Client: The target is small ribosomal subunit protein bS6 from Caldilineaceae: MEGAEAREYELVYILQPELNDDSINSFDTRLCDAIAAQGGADIVTEAWGKRNLAYPIKRYFEGYYILHRFQMPSNGTEEVERVLRFSEDVVRYLLMRSED

The starting minibinder is: SDEVIKEIKKLIKKLYEIMAKKGRKKSYYYLVFESEDYDDAWLRIYEDGSYSFTLKRDGSKYIVKDLDELFKKYGIDEKELLEILKNLLR

Consultant: Every structure and every effect on binding here is a computational judgment, drawn from a prediction of the interface rather than a measurement.

Client: What happens with proline in place of the binder's Glu34?

Consultant: It is predicted to diminish binding sharply. Glu34 sits in a loop against target Tyr55, and with proline the binder cannot be placed reliably. Proline's rigid backbone may distort that loop.

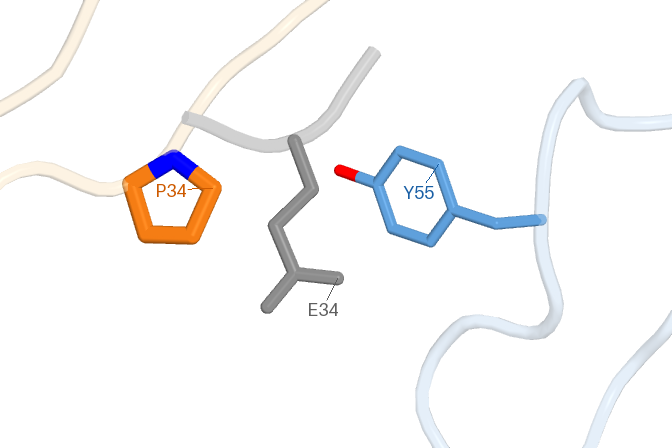
Proline in place of Glu34, overlaid on the reference pose near target Tyr55, with the old side chain gray, the new orange and target residues blue. These views use one predicted model apiece and draw its polar contacts as dashes; some don't hold up in repeat predictions, and the text doesn't count them.

Client: And histidine in place of Tyr30?

Consultant: That is predicted to be strongly deleterious. On the first strand, Tyr30 hydrogen-bonds to target Glu10 and nestles against Val12, Trp48, Leu67 and Leu94. Histidine yields no dependable pose, perhaps being too small and polar for this largely hydrophobic patch.

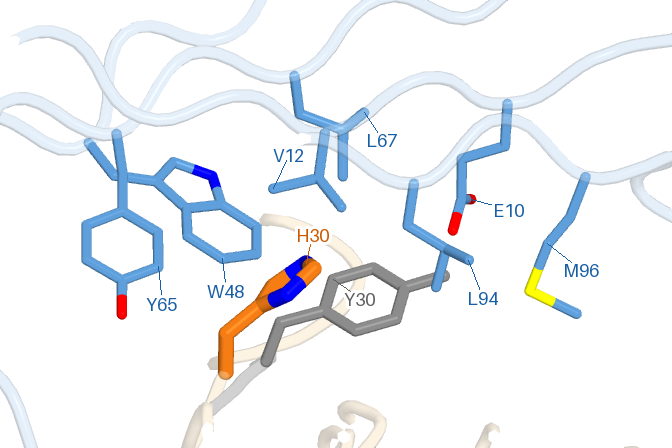
Histidine in place of Tyr30, overlaid on the reference pose near target Glu10, Val12, Trp48 and Leu67.

Client: What about phenylalanine in place of both Tyr28 and Trp42?

Consultant: The pair is predicted to destabilize the complex. Position 28, on the first strand, loses hydrogen bonds to target Glu10 and Arg69. Position 42, on the second, keeps target Tyr93 and Leu94 but loses Val12, Ile14 and Arg92. The binder also shifts, and neither mutation can be blamed alone.

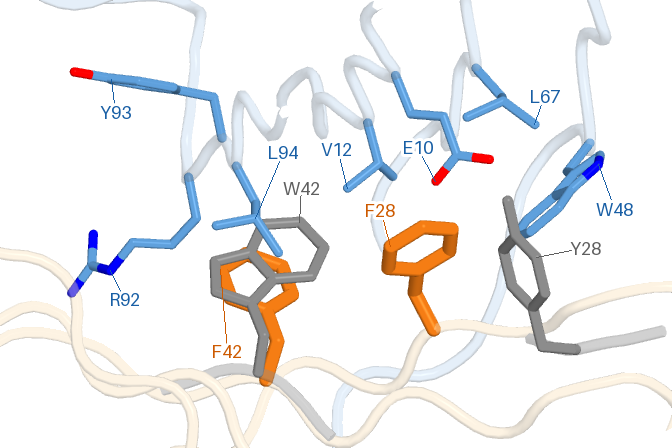
Phenylalanine in place of Tyr28 and Trp42, with the old binder overlaid on the new pose near target Glu10, Trp48 and Leu94.

Client: How does isoleucine in place of Thr54 fare?

Consultant: It is predicted to boost binding, and this candidate becomes the reference. The third-strand side chain still meets target Leu94 and now reaches Met96. A larger, nonpolar group plausibly suits those greasy neighbors, though contacts also change elsewhere.

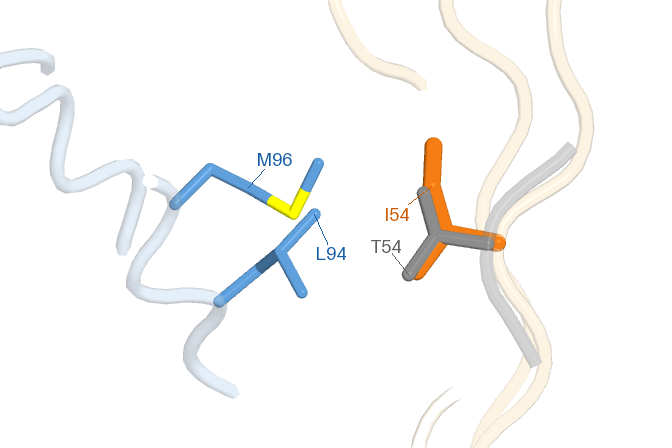
Isoleucine in place of Thr54, beside target Leu94 and Met96.

Client: Suppose we add proline in place of Glu34 and lysine in place of Arg44?

Consultant: Binding is predicted to diminish greatly. Second-strand Arg44 had a salt bridge to target Glu10 and a hydrogen bond to the Asp100 backbone, whereas this candidate has no trustworthy pose. Proline is the likelier cause, given its earlier result alone.

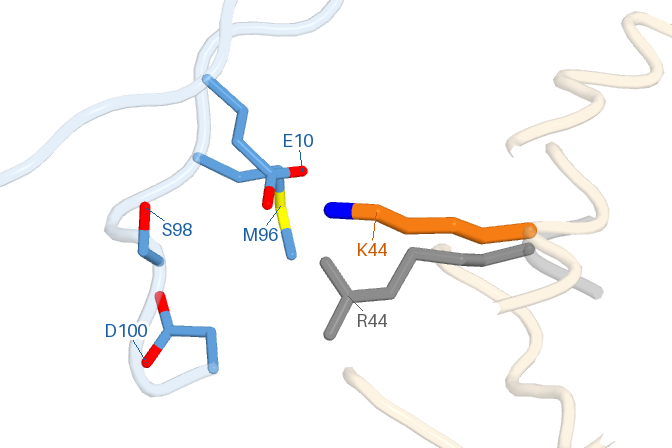
Lysine in place of Arg44, overlaid on the reference pose near target Glu10 and Asp100.

Client: What does phenylalanine in place of Tyr28 do by itself?

Consultant: It is predicted to be neutral, so tyrosine stays. The hydrogen bond to target Glu10 goes, but the ring rests against Glu10 and Leu67. The hydroxyl seems dispensable here, which casts suspicion on position 42 in the earlier pair.

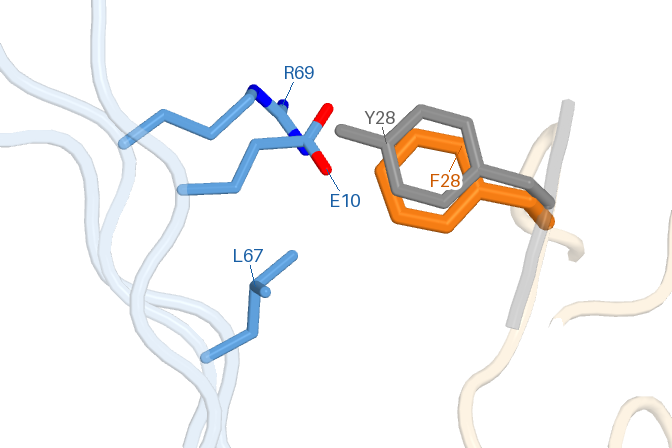
Phenylalanine in place of Tyr28, near target Glu10, Leu67 and Arg69.

Client: And alanine in place of Met19, with phenylalanine in place of Trp42?

Consultant: Together they are predicted to destabilize the complex severely. Met19, on the first helix, leans on target Arg51, which alanine hardly reaches. Phenylalanine again loses target Val12, Ile14 and Arg92. Both losses of bulk could contribute.

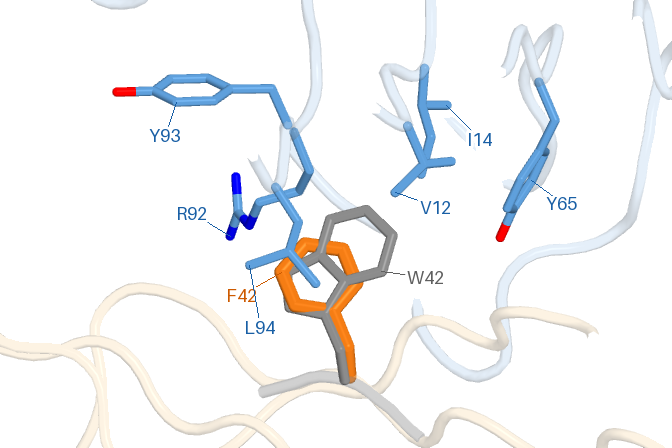
Phenylalanine in place of Trp42, near target Val12, Ile14, Arg92, Tyr93 and Leu94.

Client: What about phenylalanine in place of both Trp42 and Leu88?

Consultant: This candidate is predicted to be highly deleterious. Position 88, on the third helix, touches target Ala54 either way, while position 42 loses target Val12 and Ile14. That recurring loss implicates the smaller ring at 42, without isolating it.

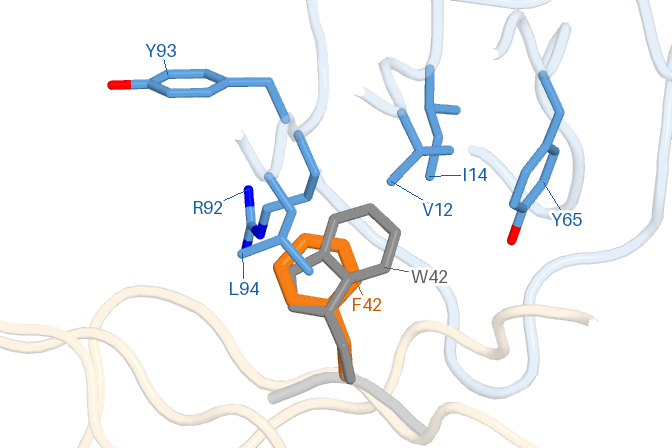
Phenylalanine in place of Trp42, with target Val12, Ile14, Tyr65 and Leu94.

Client: Does glutamate in place of Val4 matter?

Consultant: Its effect is predicted to be neutral, and it is not kept. Neither side chain at this first-helix position makes lasting contact with the target.

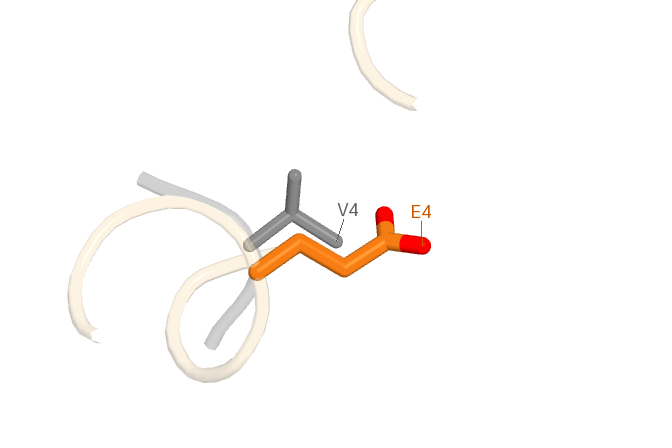
Glutamate in place of Val4, with no target residue close enough to draw.

Client: How about glutamine in place of Lys22?

Consultant: Binding is predicted to stay about the same, so lysine remains. This loop lysine only grazes target Arg51, whereas glutamine hydrogen-bonds to it. Such a bond may gain little over bonding to water.

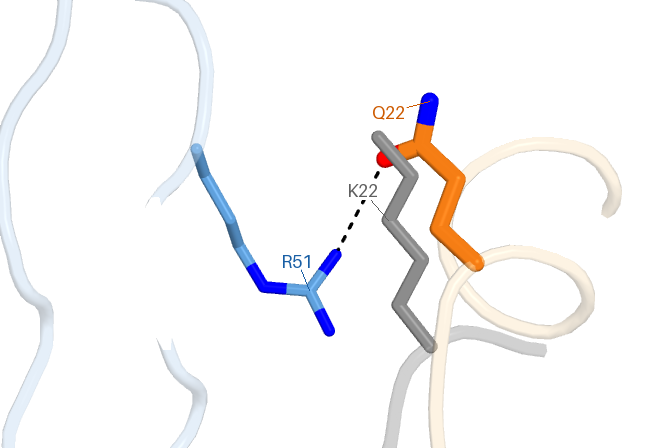
Glutamine in place of Lys22, beside target Arg51.

Client: And methionine in place of Trp42?

Consultant: It is predicted to diminish binding drastically. Tryptophan spans target Val12, Ile14, Arg92, Tyr93 and Leu94, and methionine leaves the binder's placement uncertain. Hydrophobicity alone seems insufficient where a broad, flat ring fits.

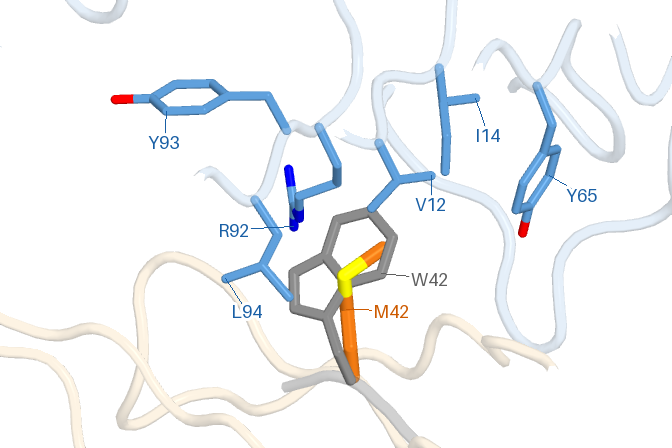
Methionine in place of Trp42, near target Val12, Ile14, Arg92, Tyr93 and Leu94.

Client: What follows from tyrosine in place of Ile18 and asparagine in place of Ile84?

Consultant: They are predicted to stabilize the complex greatly, giving a new reference. On the first helix, Ile18 had no persistent contact, but Tyr18 lies against target Arg51 and Asn52, hydrogen-bonding to the latter's side chain and backbone. On the third helix, Asn84 settles against target Ala54, which isoleucine only brushed. Binder Asn87 also gains a hydrogen bond to that alanine's backbone, and the binder's Leu88 backbone gains one to target Asn52. Both helices appear to fasten this target loop, though the credit cannot be divided.

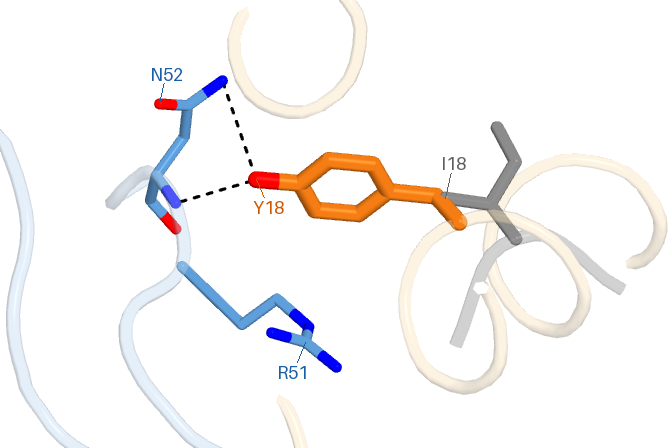
Tyrosine in place of Ile18, beside target Arg51 and Asn52.

Client: Then what about valine in place of Asn84?

Consultant: That is predicted to be deleterious. Valine scarcely reaches target Ala54, and binder Asn87 loses its hydrogen bond there. Asn84 therefore seems to contribute in its own right, perhaps by helping position Asn87.

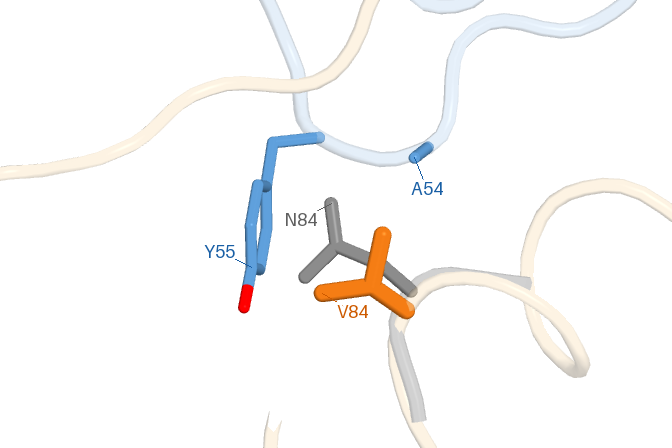
Valine in place of Asn84, near target Ala54 and Tyr55.

Client: And arginine in place of Lys61?

Consultant: The mutation is predicted to be neutral and is not adopted. On the fourth strand, either residue hydrogen-bonds to the backbone of target Leu95 and lies along Met96, so these long, positive side chains look interchangeable.

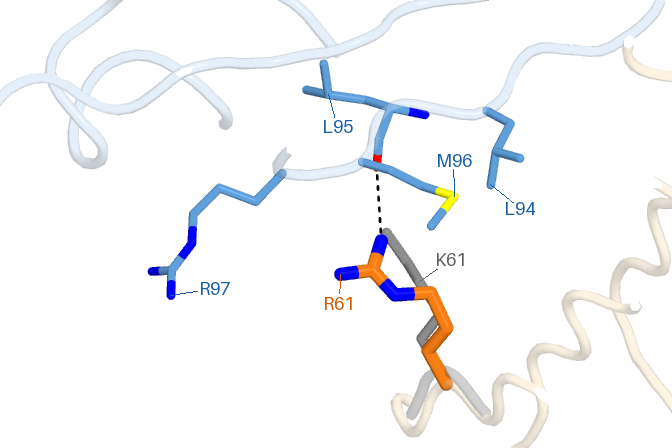
Arginine in place of Lys61, beside target Leu95 and Met96.

Client: What does lysine in place of Arg44 do alone?

Consultant: It is predicted to be beneficial, and it joins the reference. Both residues form a salt bridge with target Glu10, so the direct contact does not explain the gain. The backbone of binder Val32 gains a hydrogen bond to target Tyr65, possibly because the slimmer lysine lets the sheet settle differently.

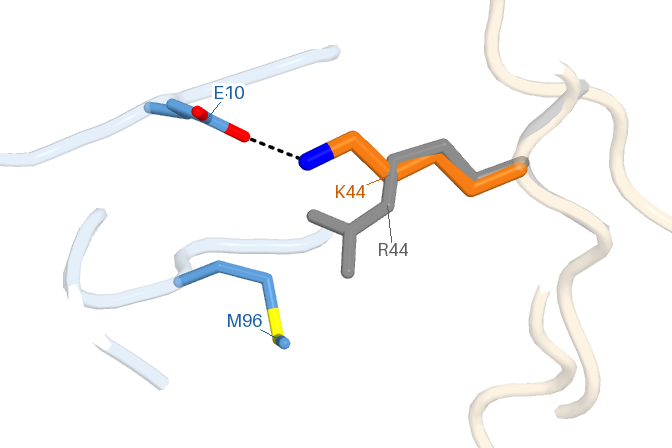
Lysine in place of Arg44, near target Glu10 and Met96.

Client: How does tryptophan in place of Tyr28 fare?

Consultant: It is predicted to destabilize the complex. The larger ring adds contact with target Trp48 and Arg69 but drops the hydrogen bond to Glu10. Phenylalanine lost that bond harmlessly, so bulk is the likelier problem. Elsewhere, binder Tyr18 loses part of its hold on target Asn52.

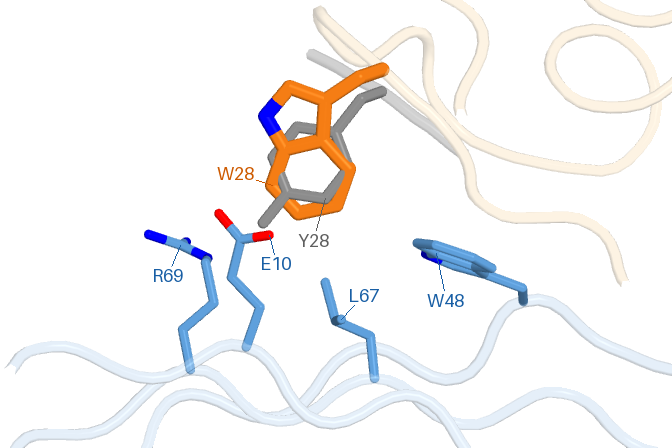
Tryptophan in place of Tyr28, near target Glu10, Trp48, Leu67 and Arg69.

Client: And phenylalanine in place of Leu31?

Consultant: Binding is predicted to diminish. First-strand Leu31 only skims target Tyr65, and phenylalanine makes no consistent contact. Binder Tyr18 loses its hydrogen bonds and packing with target Asn52, suggesting that the added bulk acts indirectly.

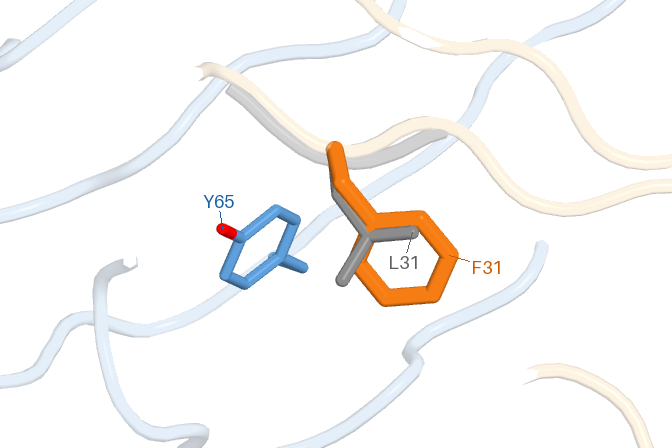
Phenylalanine in place of Leu31, near target Tyr65.

Client: What about threonine in place of Lys61?

Consultant: It is predicted to leave binding essentially unchanged, so the reference stands. Threonine still touches target Met96 but gives up the hydrogen bond to the Leu95 backbone, which apparently matters little.

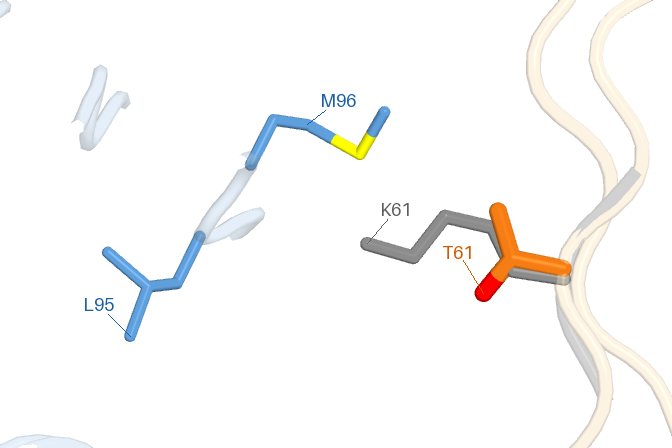
Threonine in place of Lys61, beside target Leu95 and Met96.

Client: Which candidate is best overall?

Consultant: The one with tyrosine in place of Ile18, lysine in place of Arg44, isoleucine in place of Thr54 and asparagine in place of Ile84. Together these are predicted to boost binding greatly over the start.

Its sequence is: SDEVIKEIKKLIKKLYEYMAKKGRKKSYYYLVFESEDYDDAWLKIYEDGSYSFILKRDGSKYIVKDLDELFKKYGIDEKELLENLKNLLR

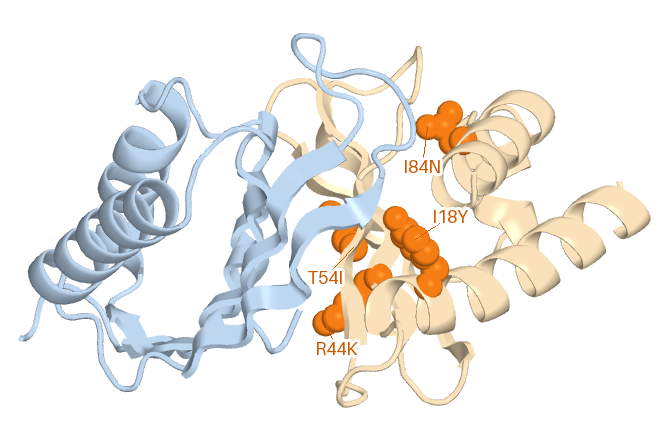
The final complex, with the target pale blue, the binder pale orange and side chains that differ from the start as orange spheres.

Client: So what does this target want from a binder?

Consultant: The predictions favor aromatic and nonpolar side chains over the target's strands: Trp42 across target Val12, Ile14 and Arg92 through Leu94, Tyr30 against target Trp48 and Leu67, and Ile54 on target Leu94 and Met96. They prefer lysine to arginine at 44, opposite target Glu10. Along the target loop from Arg51 to Ala54, they favor Tyr18 with Asn84, a pairing that brings both packing and hydrogen bonds.

They tolerate phenylalanine at binder position 28 and the mutations tried at 4, 22 and 61. They disfavor smaller side chains at 42, histidine at 30, proline at 34, valine at 84 and extra bulk at 28 or 31.